A site that mixes oily side chains with charged ones, across both helices and loops, poses an awkward chemical problem: a binder has to displace water without leaving polar groups stranded. Here the site belongs to a putative tRNA (cytidine(34)-2'-O)-methyltransferase, and the design is a 71-residue minibinder.

The target sequence: MEIVLYQPEIAGNVGACIRLSANTNVPLNIIKPLGFNFQENKIRRAGLDYHDLASVSMYENWNEFKKNVNLDNVGYLSSKGNKNIWDVELKKYSHLIFGPESIGLPENIIRESKNIITIPMNSDSRSINLANAVSIVTYEYLRQNYKK

The starting binder: RRWRRFRRPNRSTRRGRVQNFINIALVLFFGPDADEDSPEFLALERALRAAGESGDDDAVDAAFERAERRR

Computed backbone of the complex, before any changes:
Amino acid sequence: MEIVLYQPEIAGNVGACIRLSANTNVPLNIIKPLGFNFQENKIRRAGLDYHDLASVSMYENWNEFKKNVNLDNVGYLSSKGNKNIWDVELKKYSHLIFGPESIGLPENIIRESKNIITIPMNSDSRSINLANAVSIVTYEYLRQNYKK
Amino acid sequence: RRWRRFRRPNRSTRRGRVQNFINIALVLFFGPDADEDSPEFLALERALRAAGESGDDDAVDAAFERAERRR
């Protein structure tokens, strides 16, 4: 199971996800374009080193990503999902995809999928931060597979 | 729109891992609107390649620091 960030918009969230990937050995993929750059020494301030960056995969766009996966095995994180992350076997997905911070995954990407998964929230006033959402899903995956 | 250097290298080789590092670092540093032909882009790419091939973390830091500094 690998994590995918679709067109992430905030450098701090991407940096945290790169670190999480390095710490958990859960591969990280990023689909361009990015909505940011790291200004000044921020790559170093995020604690990212050669090993963290060398292990990340990056795709030019959605179509390039699709060439490398079987879309039937892709799960999509969205607040619009009808399945709770606790009620699905996350290991059955080759990839779990998270949308951009401002709008989430585009409708044209998720409309054709039955693999739409949600993190339950008790309030609709604020979305869960992208890096926190990725951490929650990554560790639910690890929890489900702990005895393996 | 599309970076001409954006092709995923074969990360099973050292050369491919270094190239992947360079690609990721340049995308993160310059962002989506980078001019891949600019002197500062090409200079950072060269410095990152040399640092990645040597495995010298101080050279990586120096490459980023030089790219961020303006005089």

Every structure here is predicted, and every verdict on binding is computed from those models rather than measured. Each mutant is made from, and compared with, the best design so far, called the reference. Initially that is the starting binder, which has no reliable placement on the target.

Changing binder Arg11 to Lys and Glu68 to Ala is predicted to impair binding. The former sits in a loop and the latter in helix 4, but neither design docks convincingly, so contacts cannot explain the decline.

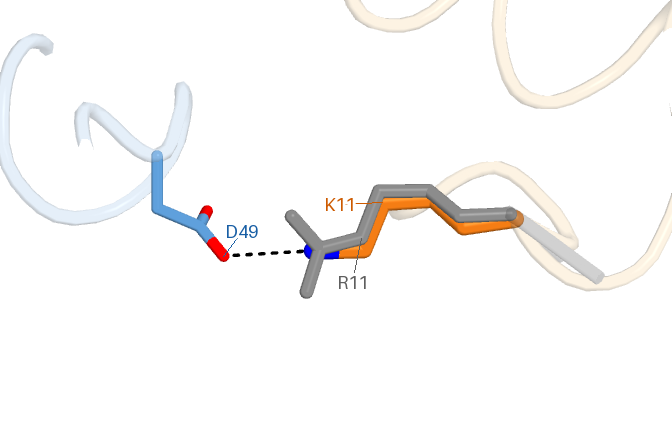
Arg11 to Lys near target Asp49, with the old binder laid onto the new pose, the old side chain gray, the new one orange and the target blue. Each close-up shows one of several predicted models, with close polar atoms joined by dashes; the text follows the consensus of the predictions, so the two can differ.

Gly55 to Glu, in a binder loop, also scores below the reference. It adds charge and restricts a flexible backbone, but the placement remains too uncertain to interpret.

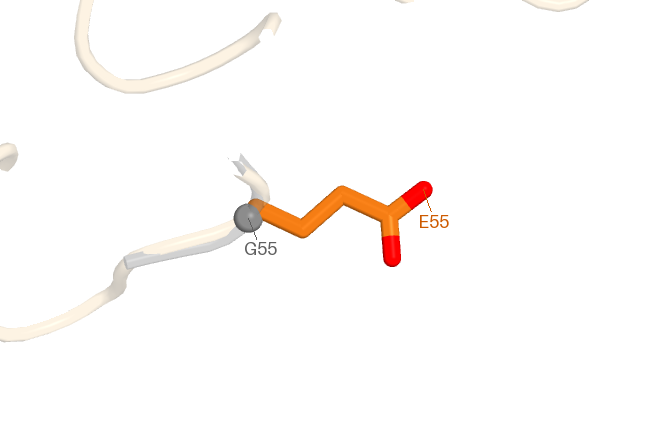
Gly55 to Glu, with the old binder laid onto the new pose and no target residue close enough to draw.

Together, Phe6 to Trp, Arg11 to Lys and Val27 to Glu are predicted to boost binding greatly. A credible pose appears. Binder Lys11 hydrogen-bonds to target Ser57 and the backbone of Ser55, while Glu27, on binder helix 2, rests against target Met58 and forms a salt bridge with Lys32. Trp6, on helix 1, only grazes target Glu60. The polar pairings plausibly set the binder's register, though no substitution can be credited alone. All three pass into the new reference.

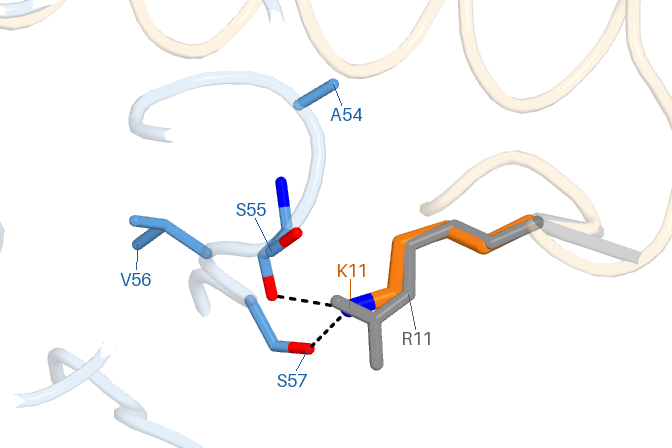
Arg11 to Lys beside target Ala54, Ser55, Val56 and Ser57.

A mutant with Lys11 to Leu and Glu27 to Ile is expected to be a much weaker binder. The defined pose disappears. Hydrocarbon side chains can neither hydrogen-bond to the target serines nor pair with target Lys32, so either loss, or both, could be responsible.

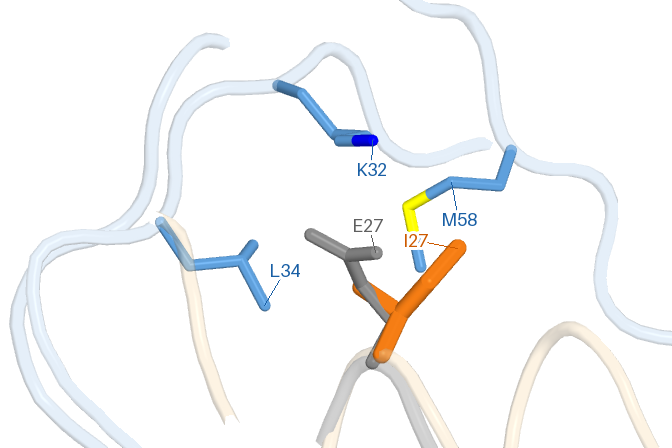
Glu27 to Ile beside target Lys32, Leu34 and Met58.

Combining Glu27 to Ile with Gly52 to Phe and Glu65 to Tyr scores far below the reference. Again there is no trustworthy pose. Binder Gly52 and Glu65 only skim target Tyr50 and Arg44 in the reference, so suspicion falls on the missing salt bridge to target Lys32, although the new aromatic rings may also be hard to accommodate.

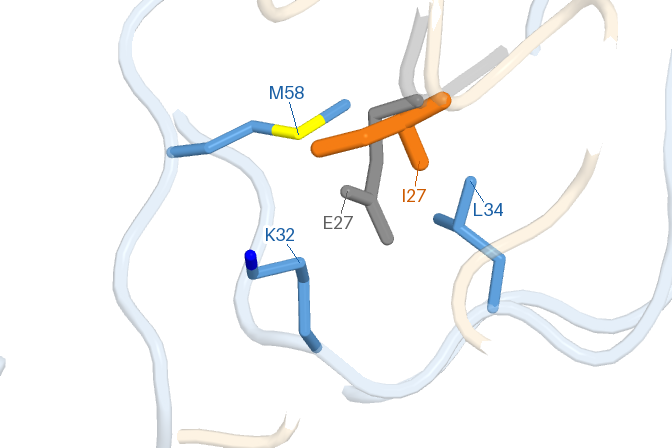
Glu27 to Ile, with the mutant laid onto the earlier pose beside target Lys32, Leu34 and Met58.

Gly55 to Glu, made in the current reference, is predicted to improve binding. The glycine has no lasting partner, whereas the glutamate lies against target Tyr50. The same substitution scores poorly in the starting binder, which suggests that it helps only once the rest of the interface holds this loop near the target. Glu55 is carried forward.

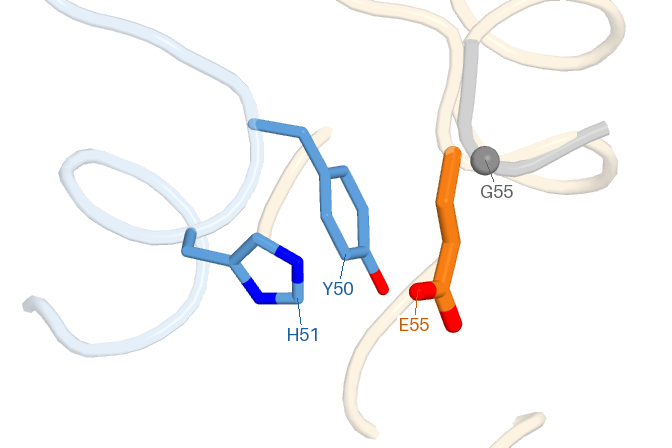
Gly55 to Glu beside target Tyr50 and His51.

Shortening Glu65 to Asp on binder helix 4 leaves predicted binding about the same. The aspartate forms a salt bridge with target Arg44, and binder Glu27 and Arg71 pick up target Leu34 and Phe38, respectively. However, binder Leu28 and Phe29 lose their backbone hydrogen bonds to target Phe38 and Gln39. The changes seem to cancel, and the reference stands.

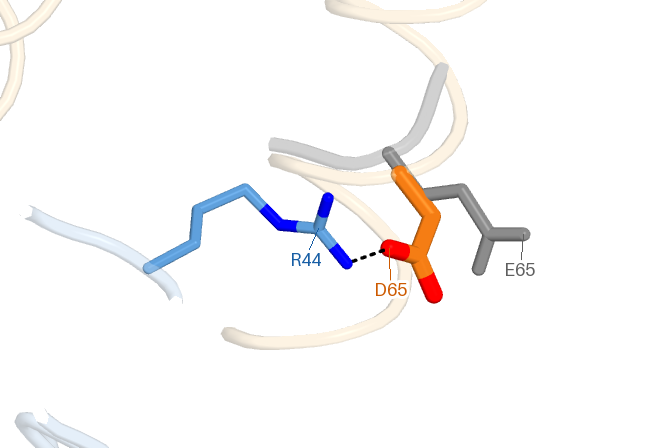
Glu65 to Asp beside target Arg44.

Leu28 to His, on helix 2, is predicted to diminish binding sharply. The leucine nestles among target Phe36, Phe38 and Met58 while its backbone hydrogen-bonds to that of Phe38. With histidine, the binder no longer settles into a dependable position, probably because a polar ring is costly to bury among these hydrophobic groups.

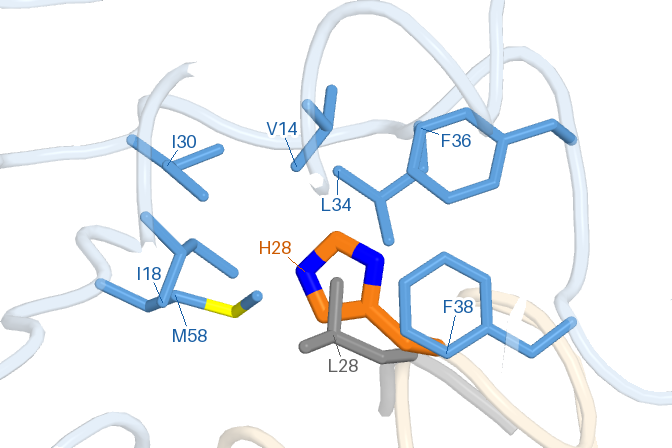
Leu28 to His, with the mutant laid onto the earlier pose among target residues including Phe36, Phe38 and Met58.

The pair Ile24 to Val and Ser54 to Arg scores above the reference. Valine keeps the isoleucine's contacts with target Leu53, Val56 and Met58, and binder position 54, on helix 3, has no regular partner either way. Elsewhere, binder Arg17 now meets target Ala54 and hydrogen-bonds to Ser55, perhaps because the smaller valine lets helix 2 seat better. Both substitutions join the reference.

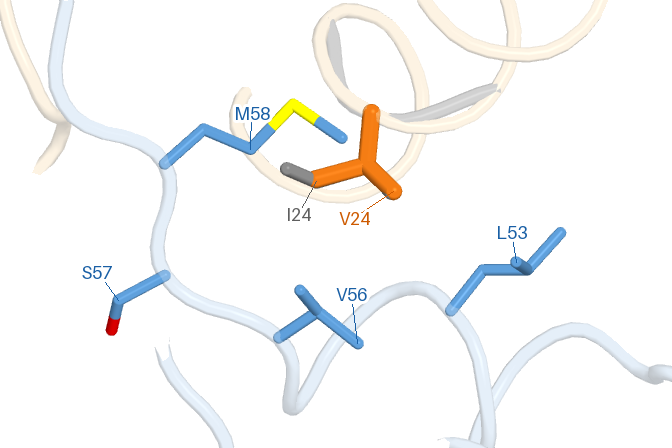
Ile24 to Val beside target Leu53, Val56, Ser57 and Met58.

In this background, Glu65 to Asp again scores about level with the reference. Both acids lie against target Arg44, and the aspartate adds a salt bridge. That pairing may barely repay the cost of shedding water, and Glu65 stays.

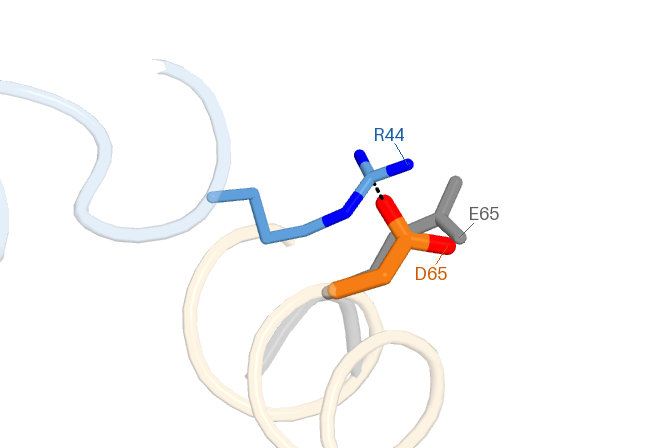
Glu65 to Asp, drawn with target Arg44.

Asp61 to Thr, a turn away on helix 4, is expected to give a weaker binder. The aspartate leans on target Arg44 and pairs with its charge, while the neutral threonine makes no sustained contact. Binder Arg17 also lets go of target Ala54 and Ser55, so the effect may extend beyond the lost salt bridge.

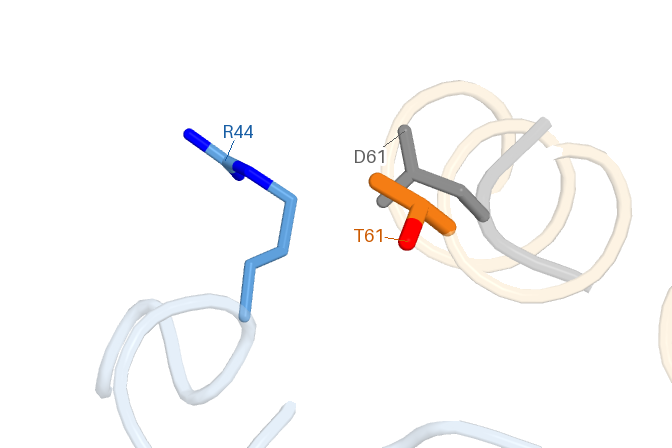
Asp61 to Thr beside target Arg44.

Phe29 to Pro with Asp61 to Ser is predicted to impair binding severely. Binder Phe29 lies against target Gln39 and Ile43, with a backbone hydrogen bond to Gln39. Proline, which lacks both the aromatic ring and an amide hydrogen, engages target Phe38 instead. Serine gives up target Arg44, binder Arg17 disengages, and binder Leu28 leaves target Met58. The damage may well be shared between the substitutions.

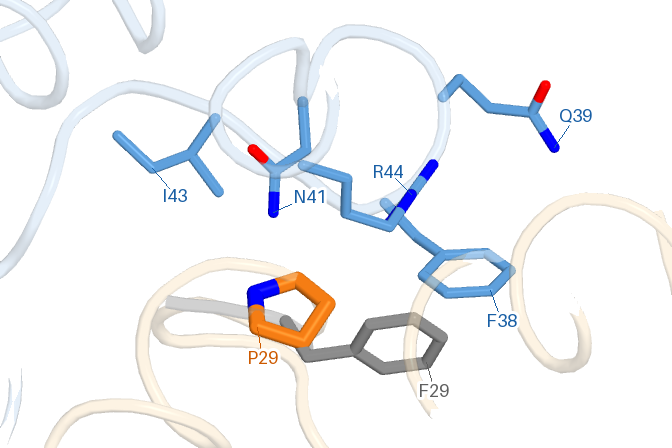
Phe29 to Pro near target Phe38, Gln39 and Ile43.

Arg1 to Ser and Ile22 to Val make little difference to predicted binding and are not kept. Neither the binder's N-terminus nor this position on helix 2 consistently touches the target, before or after.

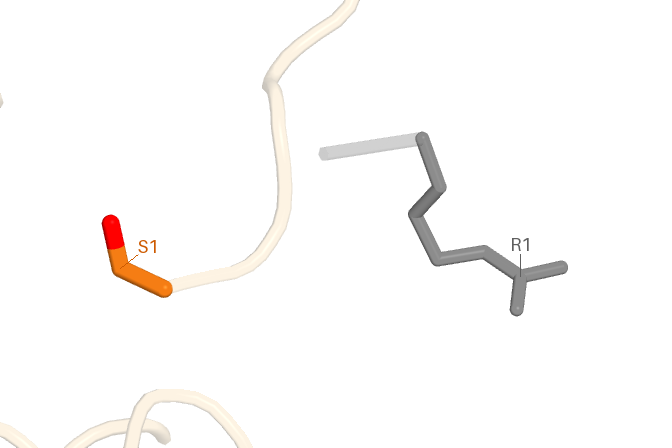
Arg1 to Ser, with the old binder laid onto the new pose and no target residue within drawing range.

With Arg8 to Phe and Arg17 to Thr, the design is expected to be a far weaker binder. Arg8, in a binder loop, lies along target Met58 and Tyr59, pairs with Glu64 and hydrogen-bonds to Asn68. Phenylalanine cannot supply that polar chemistry and, in a shifted pose, meets target Leu142 instead. Binder Thr17 merely brushes target Tyr50 and Ala54, and binder Lys11 loses its hydrogen bonds. One or both arginines probably help orient the binder.

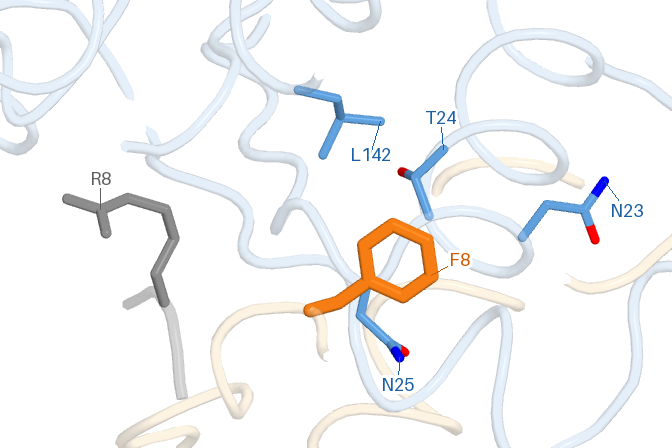
Arg8 to Phe, with the old binder laid onto the new pose near target Asn23, Thr24, Asn25 and Leu142.

Arg14 to Pro scores much like the reference, which is retained. Neither residue has a stable partner on the target, and proline is presumably tolerated because it falls near the beginning of helix 2.

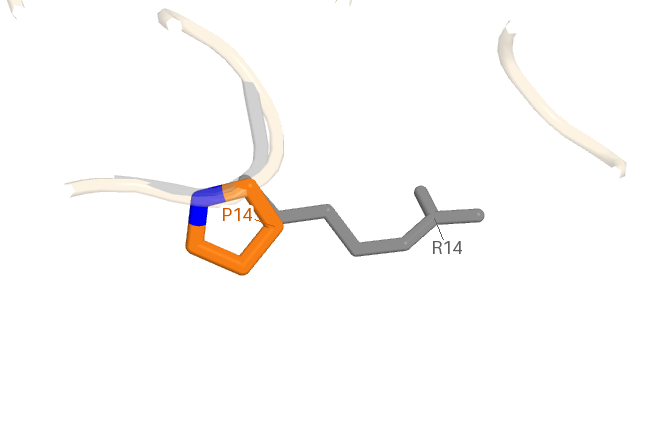
Arg14 to Pro, with no target residue near enough to show.

Replacing Phe21 with Ile while lengthening Asp61 to Glu is predicted to diminish binding greatly. On helix 2, isoleucine still touches target Tyr50, Leu53 and Ala54, though it may cover them less well than the ring. The longer acid pairs with target Arg45 in place of Arg44. Binder Arg17 also detaches, and binder Lys11 loses the backbone of target Ser55. Either substitution could be disturbing the fit.

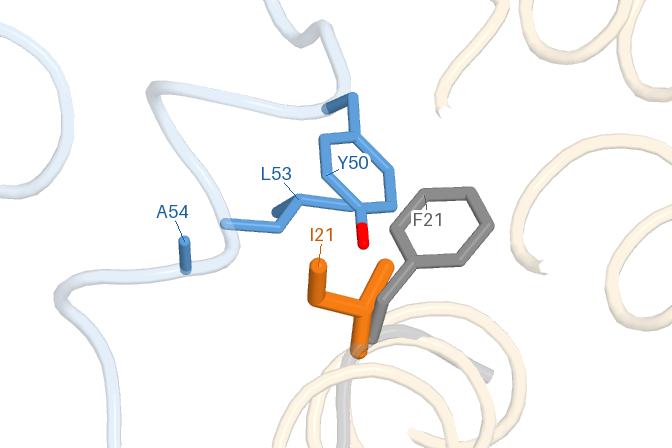
Phe21 to Ile beside target Tyr50, Leu53 and Ala54.

Reverting Val24 to Ile scores below the reference. The neighbours are still target Leu53, Val56 and Met58, but binder Arg17 loses target Ala54 and Ser55. Because binder Arg54 remains, this mutant isolates the preference for valine, and suggests that one extra carbon is enough to unsettle the helix.

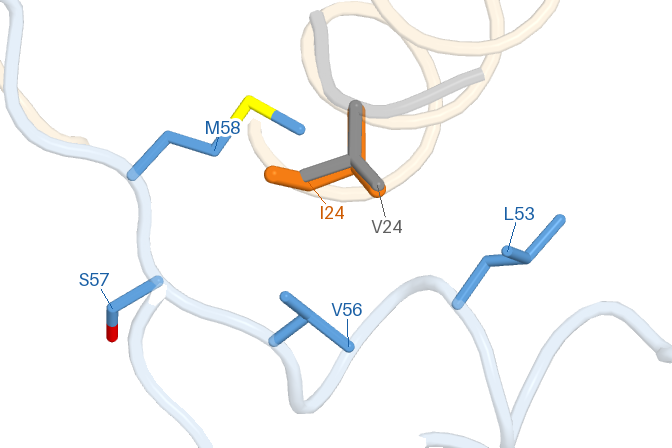
Val24 to Ile beside target Leu53, Val56, Ser57 and Met58.

Glu27 to Gln, Glu55 to Tyr and Phe64 to Tyr are together predicted to impair binding heavily. Glutamine trades the salt bridge with target Lys32 for a hydrogen bond. Binder Tyr55 still touches target Tyr50 but lacks the hydrogen bond that the reference's glutamate now makes to target His51. On helix 4, Phe64 contacts target Ile43, Arg44 and Leu53, of which tyrosine keeps only Ile43. Each substitution gives something up, so their effects cannot be separated.

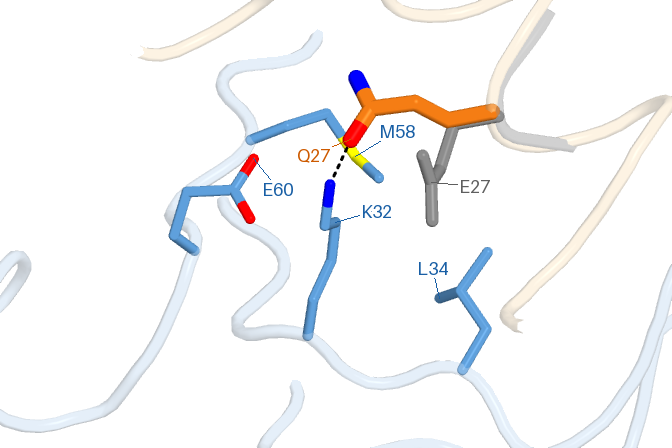
Glu27 to Gln beside target Lys32, Leu34, Met58 and Glu60.

The mutant carrying Lys11 to Arg, Asp61 to Glu and Phe64 to Tyr scores far below the reference. Arginine preserves the hydrogen bonds to target Ser55 and Ser57, making helix 4 the likelier source of trouble. There, Glu61 again turns to target Arg45, Tyr64 moves to target Leu48 and hydrogen-bonds to its backbone, and Glu65 leaves target Arg44. Binder Arg17 loses its contacts too.

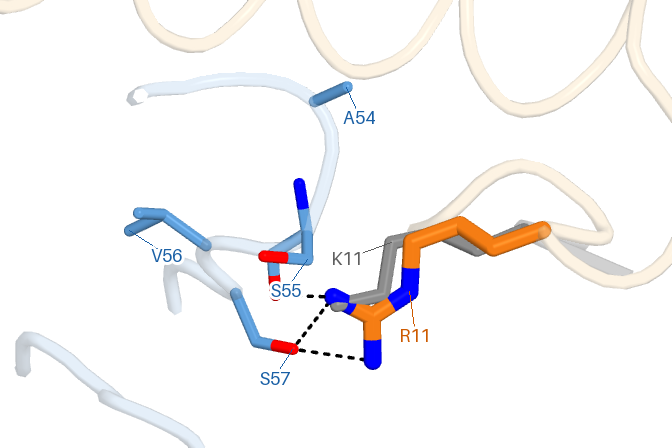
Lys11 to Arg beside target Ala54, Ser55, Val56 and Ser57.

The best design overall therefore carries Phe6 to Trp, Arg11 to Lys, Ile24 to Val, Val27 to Glu, Ser54 to Arg and Gly55 to Glu. Its interface is modelled with confidence, and it is expected to be a much stronger binder than the starting design.

Its sequence: RRWRRWRRPNKSTRRGRVQNFINVALELFFGPDADEDSPEFLALERALRAAGEREDDDAVDAAFERAERRR

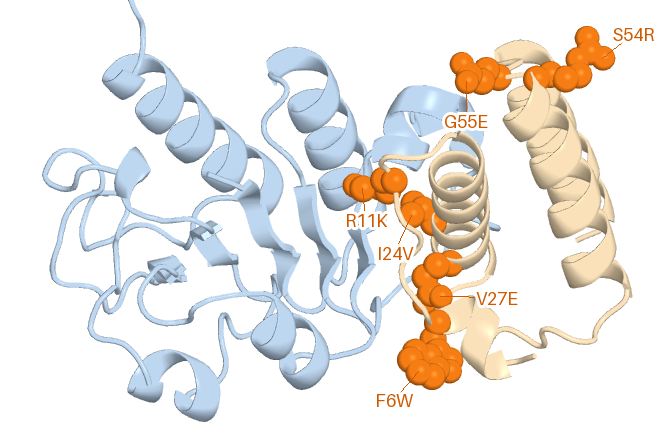
The final complex, with the target pale blue, the binder pale orange and the side chains that differ from the start as orange spheres.

For this target, the predictions favor a closely fitted hydrophobic face on binder helix 2. The clearest evidence is for Leu28, against target Phe36 and Met58, and the small Val24, against target Leu53, Val56 and Met58. Binder Phe21, Phe29 and Phe64 extend that face over target Tyr50, Leu53 and Ile43, though each is changed only alongside other residues. The backbones of binder Leu28 and Phe29 also pair with the target loop at Phe38 and Gln39.

Around this core, the models favor acids at binder positions 27, 55 and 61: glutamate for target Lys32, glutamate for Tyr50 and His51, and the shorter aspartate for Arg44. They also favor long basic side chains, with binder Arg8 reaching target Glu64, and binder Lys11 and Arg17 serving the stretch around target Ser55. They argue against a polar ring at binder position 28, extra bulk at 24 and removing the charge at 61, and, less directly, against an uncharged residue at 27, a longer acid at 61, proline at 29 or tyrosine at 64.